Biochemist: The target is a DUF3168 domain-containing protein: MTGQQAITEICKMLDAGNVGIQIFKNRREVNFSGSEYIVVNHLPFPQECGLQEGYANINIHAKDTDTGEPDSGRIDQISALVLPLFKETEDAEGNIYTARLGAEFSLYDDSFVPDEDGTSYQNFKIKVTYYN

The starting antibody Fv, numbered sequentially along each chain, is: VH: EVKLVESGPELKKPGETVKISCKASGFTEDFNTFNWVKQAPGKGLKWMGWIFLIFGLLTYADDFKGRFAFSLETSASTAYLQINNLKNEDTATYFCARGDPGGTGLAYWGQGTTLTVSS VL: DIVMTQAPATLSVTPGDRVSLSCRASQSTDEFVYWYQQKSHESPRLLLKYGDEPASGIPSRFSGSGSGSDFTLTINSVEPEDVGMYYCQNWYGRASTFGGGTKLEIK

The predicted pose of the binder on its target:
């Protein structure tokens, strides 16, 4: 499994989770004018034989409030739709939602990043466990 | 199993108002997103817009801003499409549709409501 | 708004043929492209999600490929029951657009 394949699956998981906002693979489109969006990218994915671990980022961006502070309320709303997707839960057909393409997707950690250009983001780091 | 059942055929005159319903049944997931799609006779599919209940959002496609109103009655699992000041060009089949379980791919479709607008 | 352009407008084939239907977006949409089949007097049916993933119950002869702005629906061996209209659809910025459709006919 490559990192690009992993983040494609993460984008599908987010869409199926009904997050309702624009999802970008790798980076935001330069001309996008929306006030909120998700960017999914990845760190290096080892390509050795056997059990491997790679890491992906889900970055939830929202425009800061009128006072210039992060919109923590809005980010919390979107995060509430994202977080359950990376718990061990079943889809409508009884499949484990976090097990896809022979890999397991789980929440590793999170961090909040205030941004200098009036947009802040919540990072969720996803551990991808796959077998080569 | 999720099914979408629309209200029956409508015959209207120009200037009148119609309200089409779409009832969901067999609903097992906590998502409430409905799409409306127009198909004029002999023509292709045209996305009209959607309701995204979680944030109370309504999106209308540009051609459907104005005379068209979407609404949702969550207690009855029923979405509505209202068309005011009907015109002859509103003659079409109107579908409701939604994803599975959420998502943007329209996995479930109503049977379509035929609207005829003529003098 | 994104324009979705489908080609060809009409495709006349013999049962057993391998056929490809084209869909092009006016700008990149990543994987958020879907394919639908509509038989005469029926509601549309979701065939492919995310450009290449079969929906539940879709026969294996239907496959998809492409990314970004260029997408293809392939029917590996056309059957008589495959006659109908085929639409692509994109999602971008909380809005959606259908392509104009491709009509599949049997000679």
């Amino acid at each position: 499994m490559t990192g690009q394949q992993a983040i494609t699956e993460i984008c599908k998981m987010l869409d199926a989770g009904n997050v309702g906002i624009q999802i970008f693979k790798n980076r935001r489109e330069v001309n996008f004018s929306g006030s909120e969006y998700i960017v999914v990218n990845h760190l290096p994915f080892p390509q050795e034989c056997g059990l491997q671990e790679g890491y992906a980022n889900i970055n939830i961006h929202a425009k800061d409030t009128d006072t210039g502070e992060p919109d923590s309320g809005r980010i919390d709303q979107i995060s509430a739709l994202v977080l359950p997707l990376f718990k061990e839960t079943e889809d409508a057909e009884g499949n484990i939602y976090t097990a896809r393409l022979g890999a397991e997707f789980s929440l590793y950690d999170d961090s909040f990043v205030p941004d200098e250009d009036g947009t802040s983001y919540q990072n969720f780091k996803i551990k991808v466990t796959y077998y080569n | 199993e999720v099914k979408l059942v629309e209200s029956g055929p409508e015959l209207k005159k120009p200037g009148e108002t119609v309200k089409i319903s779409c009832k969901a049944s067999g609903f097992t997931e906590d998502f409430n997103t409905f799409n409306w799609v127009k198909q004029a006779p002999g023509k292709g599919l045209k996305w009209m817009g959607w309701i995204f209940l979680i944030f109370g959002l309504l999106t209308y496609a540009d051609d459907f801003k104005g005379r068209f109103a979407f609404s949702l009655e969550t207690s009855a699992s029923t979405a509505y499409l209202q068309i005011n000041n009907l015109k002859n060009e509103d003659t079409a089949t109107y579908f409701c549709a939604r994803g599975d379980p959420g998502g943007t791919g329209l996995a479930y479709w109503g049977q379509g409501t035929t609207l005829t607008v003529s003098s | 708004d994104i324009v979705m352009t489908q080609a060809p407008a009409t495709l006349s084939v013999t049962p057993g043929d391998r056929v490809s239907l084209s869909c092009r977006a006016s700008q990149s949409t990543d994987e958020f492209v879907y394919w639908y089949q509509q038989k005469s007097h029926e509601s549309p049916r979701l065939l492919l999600k995310y450009g290449d993933e079969p929906a539940s119950g879709i026969p294996s002869r239907f496959s998809g490929s492409g990314s970004g702005s260029d997408f293809t629906l392939t029917i590996n061996s056309v059957e008589p029951e495959d006659v109908g209209m085929y639409y692509c659809q994109n999602w971008y910025g909380r809005a959606s657009t259908f392509g104009g459709g491709t009509k599949l006919e049997i000679k």

Structural biologist: All the structures and effects we discuss are a model's predictions, plausible but never checked by measurement.

Biochemist: The first round is VH F55T, in CDR-H2. The phenylalanine rests against R74 and L81 on a target helix. What happens?

Structural biologist: Predicted binding is much weaker, and the model finds no convincing placement for the antibody. Threonine is probably too short to reach across that helix.

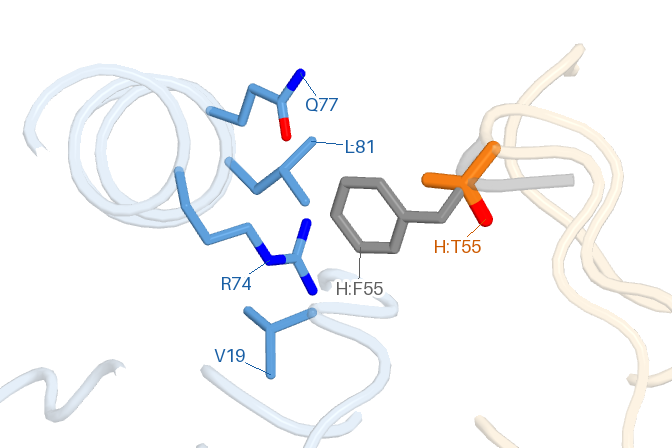
VH F55T near target R74, Q77 and L81, with the old side chain gray, the new one orange and target residues blue. In every panel, a dashed line is a polar contact in that particular model; the discussion ignores those that don't recur across predictions.

Biochemist: What about VH T104H, in CDR-H3? The threonine sits against target D15 and hydrogen-bonds to it through both backbone and side chain.

Structural biologist: The predicted effect is strongly negative, leaving the docking uncertain. A bulky ring likely cannot reproduce the small hydroxyl's close fit to the aspartate.

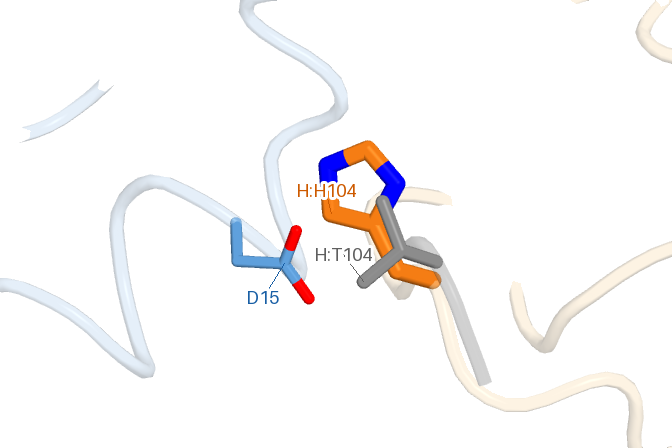
VH T104H overlaid on the template's pose, beside target D15.

Biochemist: Next is VH F55G with VL D52Y/Y92S. F55 covers target R74 and L81, and D52 forms a salt bridge with target K12. Y92, in CDR-L3, lies against target Q22 and F32 and hydrogen-bonds to target E29.

Structural biologist: This is predicted to impair binding severely, and no reliable complex emerges. Two rings and a charge disappear together, so the blame cannot be divided.

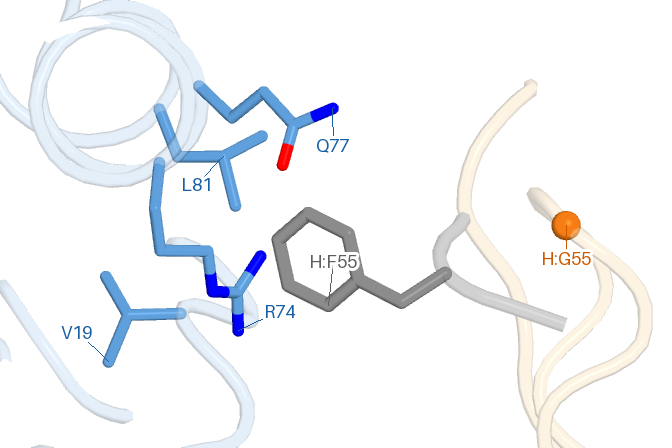
VH F55G overlaid on the template's pose, near target R74, Q77 and L81.

Biochemist: And VL E31A/Y34P/R94Y? E31 touches target T8 and pairs with K25, while Y34 hydrogen-bonds to target D15. R94 bonds to the target's G20 backbone and E36, though it lies near the like-charged R74.

Structural biologist: The variant is predicted to bind far worse, with no settled orientation. All three polar side chains are replaced, and proline may also distort the backbone, but no single cause stands out.

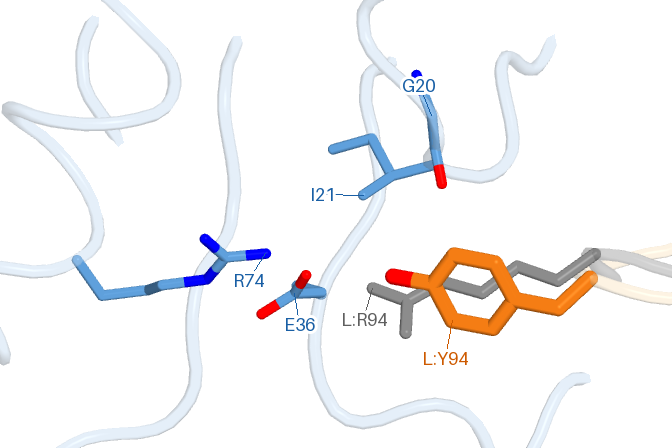
VL R94Y overlaid on the template's pose, near target G20, E36 and R74.

Biochemist: VH T104R swaps the threonine bonded to target D15 for a positive residue. How does that fare?

Structural biologist: It is predicted to be damaging, though less so than histidine, and the pose is again doubtful. Opposite charge seems no substitute for a compact fit.

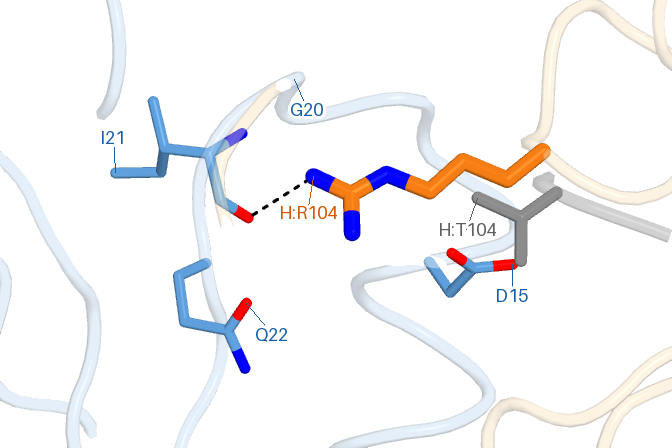
VH T104R with target D15, G20, I21 and Q22.

Biochemist: Then comes VH G103Y/T104S. Both original residues hydrogen-bond to target D15, the glycine backbone to backbone.

Structural biologist: Predicted binding is far weaker, without a trustworthy arrangement. Serine keeps a hydroxyl, so I suspect tyrosine crowds the loop's close approach, but neither mutation appears alone.

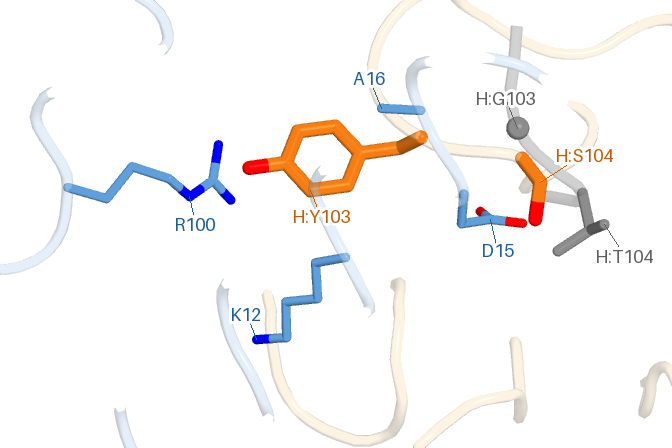
VH G103Y/T104S overlaid on the template's pose, near target K12, D15 and A16.

Biochemist: What of VH W50T, in CDR-H2? The tryptophan only grazes target G20.

Structural biologist: The predicted effect is negative. Threonine makes no lasting contact, VH T33 and F52 let go of target N18, and VH G103 loses its backbone bond to target D15. The large ring probably braces the neighboring loops.

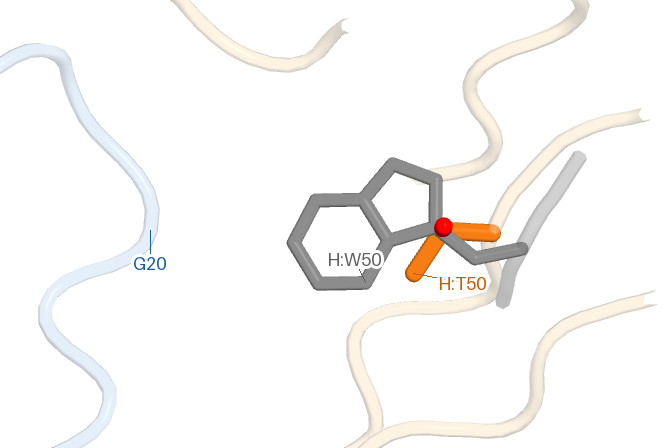
VH W50T beside target G20.

Biochemist: Now VH G103E with VL S28A/R94Y. G103 bonds to the target's D15 backbone, S28 brushes target E29, and R94 engages target G20 and E36.

Structural biologist: Together they are predicted to be highly damaging, and the model cannot dock the variant with confidence. Glutamate could be repelled by target D15, though losing the arginine may matter as much.

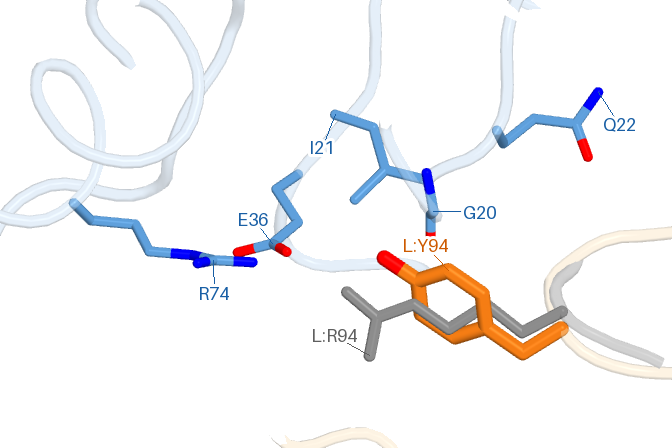
VL R94Y overlaid on the template's pose, near target G20, Q22, E36 and R74.

Biochemist: How about VH F31T/L57E? F31, in CDR-H1, skims target N18, and L57, in CDR-H2, has no consistent partner.

Structural biologist: The pair is predicted to improve binding and becomes the template. E57 forms a salt bridge with target R74, while T31 still only skims target N18, which loses its hydrogen bond to VH T33. The new charge pair is the likeliest explanation, although it is not isolated.

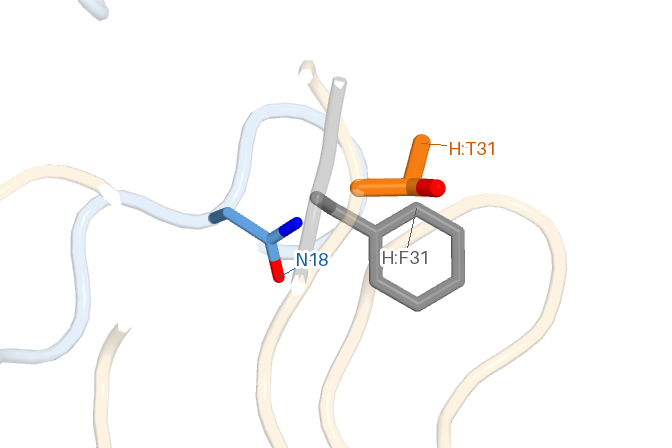
VH F31T beside target N18.

Biochemist: On that template comes VH T31L/F55Q. T31 lightly touches target N18, and F55 now lies on target Q77 and L81.

Structural biologist: This is predicted to be tolerated, with binding about unchanged, so the template stays. L31 has no stable contact and VH W50 stops packing on target G20, but Q55 hydrogen-bonds to target R74 and the V19 backbone. Unlike threonine or glycine, glutamine may be long enough to trade packing for polar bonds.

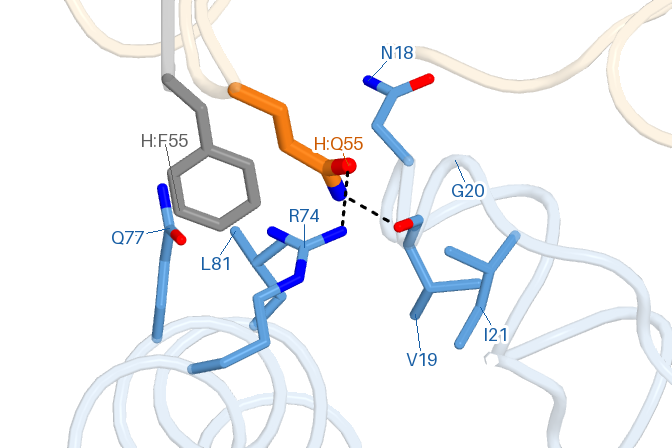
VH F55Q among target V19, R74, Q77 and L81.

Biochemist: And VL R94Q? In this template, the arginine's only notable relation to the target is its closeness to the positive R74.

Structural biologist: It is predicted to bind much worse. Glutamine just grazes target G20 and I21, and VH F52 gains packing on target V19. Those contacts don't explain the drop, though the arginine's salt bridge to target E36 in the starting design suggests its charge matters.

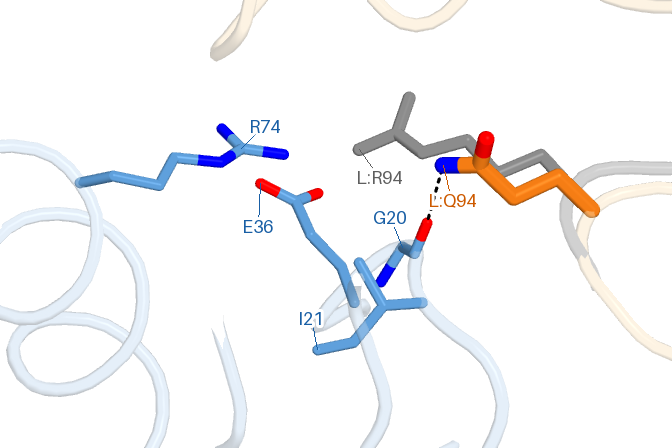
VL R94Q near target G20, I21, E36 and R74.

Biochemist: VL Y92V replaces the tyrosine that lies against target Q22 and F32 and bonds to target E29. What follows?

Structural biologist: Predicted binding is weaker, even though VH F55 picks up target I78. Valine scarcely reaches target Q22, so it seems to replace neither the ring's surface nor its hydroxyl.

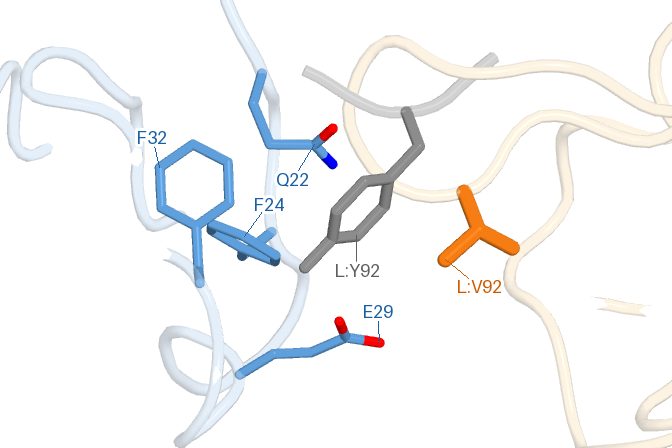
VL Y92V with target Q22, F24, E29 and F32.

Biochemist: Next, VH E29D/D100W with VL E31V. Neither VH residue holds the target steadily, while VL E31, in CDR-L1, touches target T8 and pairs with K25.

Structural biologist: The combination is predicted to be advantageous and is carried forward. V31 packs on target C11, D29 brushes target N18, W100 makes no persistent contact, and VH F55 gains target I78. Nonpolar packing on the C11 helix may outweigh an exposed salt bridge, but any of the three could contribute.

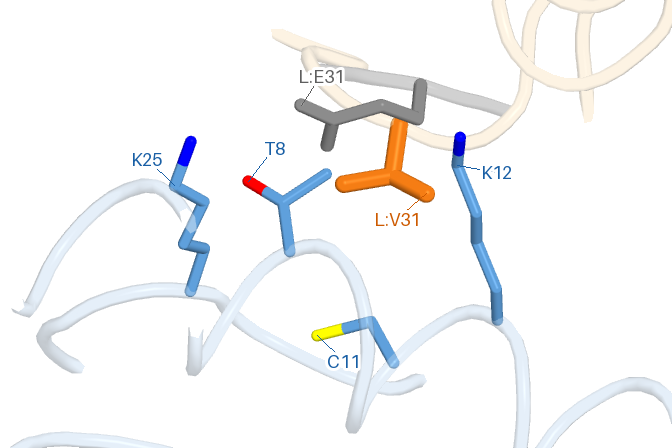
VL E31V near target T8, C11, K12 and K25.

Biochemist: What about VH G103V/T104D with VL Y50V? All three original residues hydrogen-bond to target D15. G103 also bonds to target N18, and Y50, in CDR-L2, rests on target K12.

Structural biologist: The predicted effect is heavily negative, with no credible binding mode. The mutations plausibly dismantle the network around target D15 while putting a like charge next to it.

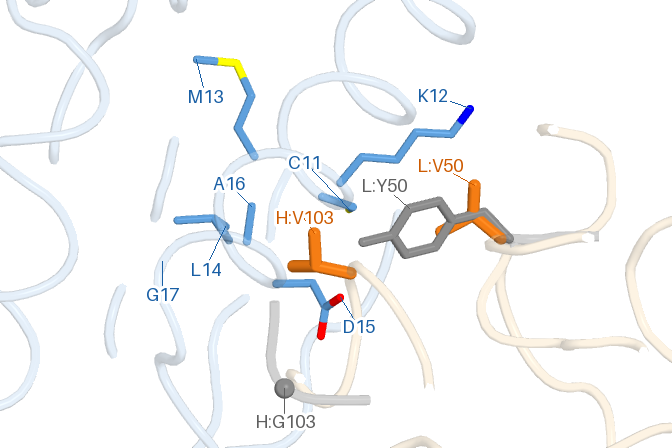
VH G103V and VL Y50V overlaid on the template's pose, near target K12, D15 and A16.

Biochemist: And VL Y92K? The tyrosine here covers target Q22, E29 and F32, hydrogen-bonding to the glutamate.

Structural biologist: It is predicted to impair binding. Lysine forms a salt bridge with target E29 but gives up the ring's packing. VL E53 ends up near target E9 and R100, while VH F55 and T104 lose packing on target Q77 and D15, respectively. As with valine, the broad aromatic face appears to be missed.

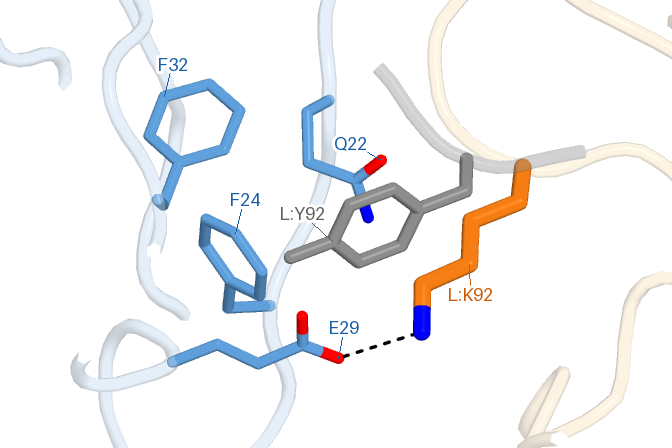
VL Y92K with target Q22, F24, E29 and F32.

Biochemist: Then VL F32V/E53Y. F32 sits against target D15 and I23, and E53 pairs with target K12.

Structural biologist: Predicted binding is much weaker, and the complex is poorly defined. Shrinking the ring may leave a gap, and tyrosine cannot keep the salt bridge. Either could be responsible.

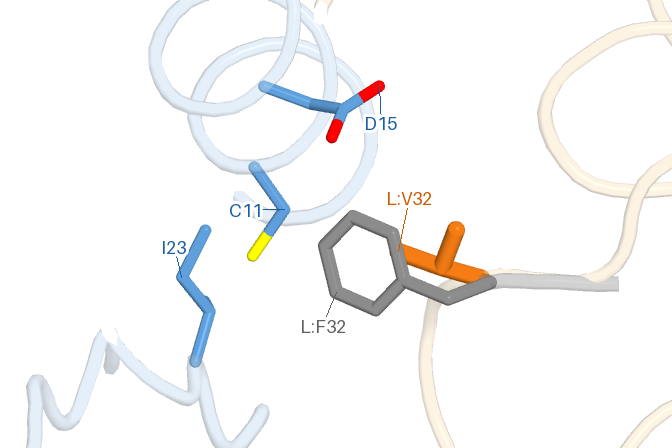
VL F32V near target C11, D15 and I23.

Biochemist: How does VH F52R fare? This CDR-H2 phenylalanine lies along the target's N18, V19 and G20 loop.

Structural biologist: It is predicted to bind better and becomes the template. Arginine hydrogen-bonds to the target's N18 backbone, and VH T31 gains packing on target L81, while VH F55 loses R74 and I78 on that helix. A loop with exposed backbone may suit a long hydrogen-bond donor better than a nonpolar ring.

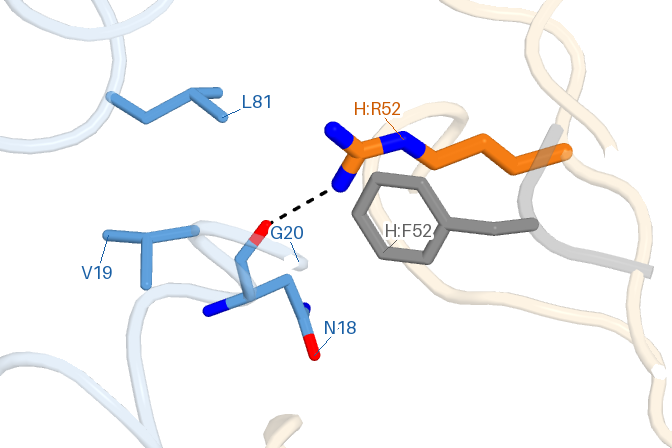
VH F52R with target N18, V19, G20 and L81.

Biochemist: Which design is best overall?

Structural biologist: The one carrying VH E29D/F31T/F52R/L57E/D100W and VL E31V. It is predicted to bind far better than the start, with a confidently modelled interface.

Its sequence is: VH: EVKLVESGPELKKPGETVKISCKASGFTDDTNTFNWVKQAPGKGLKWMGWIRLIFGELTYADDFKGRFAFSLETSASTAYLQINNLKNEDTATYFCARGWPGGTGLAYWGQGTTLTVSS VL: DIVMTQAPATLSVTPGDRVSLSCRASQSTDVFVYWYQQKSHESPRLLLKYGDEPASGIPSRFSGSGSGSDFTLTINSVEPEDVGMYYCQNWYGRASTFGGGTKLEIK

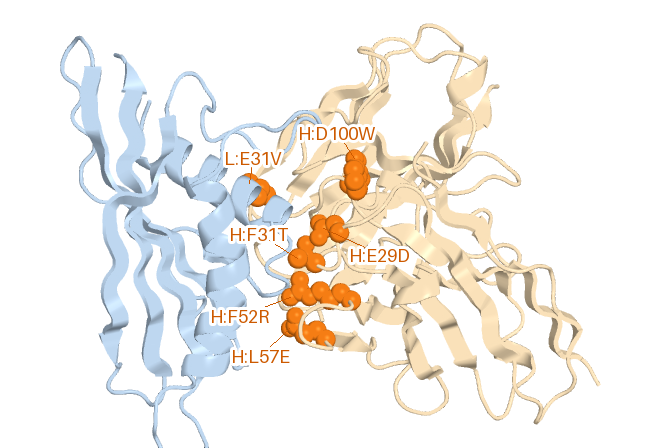
The whole final complex, with the target pale blue, the binder pale orange and side chains that differ from the start as orange spheres.

Biochemist: So what does this target want from a binder?

Structural biologist: The predictions favor a close fit around target D15, with compact VH G103 and T104, hydrogen-bonding tyrosines at VL 34 and 50, and VL F32 packed alongside. They favor tyrosine at VL 92 over target Q22, E29 and F32, and a long donor at VH 52 for the target's N18 backbone. VH 55 needs reach toward the R74 helix, whether from phenylalanine or, apparently, glutamine.

Around these, the best model pairs VH E57 with target R74, VL D30 with target K25, VL E53 with target K12 and VL R94 with target E36. It also puts a small nonpolar residue, VL V31, against the target's K12 helix.

The predictions argue against bulk or charge at VH 103 and 104, a short side chain at VH 55, and giving up the ring at VL 92. They also warn against replacing VH W50 or VL R94 merely because their contacts look slight or unfavorable.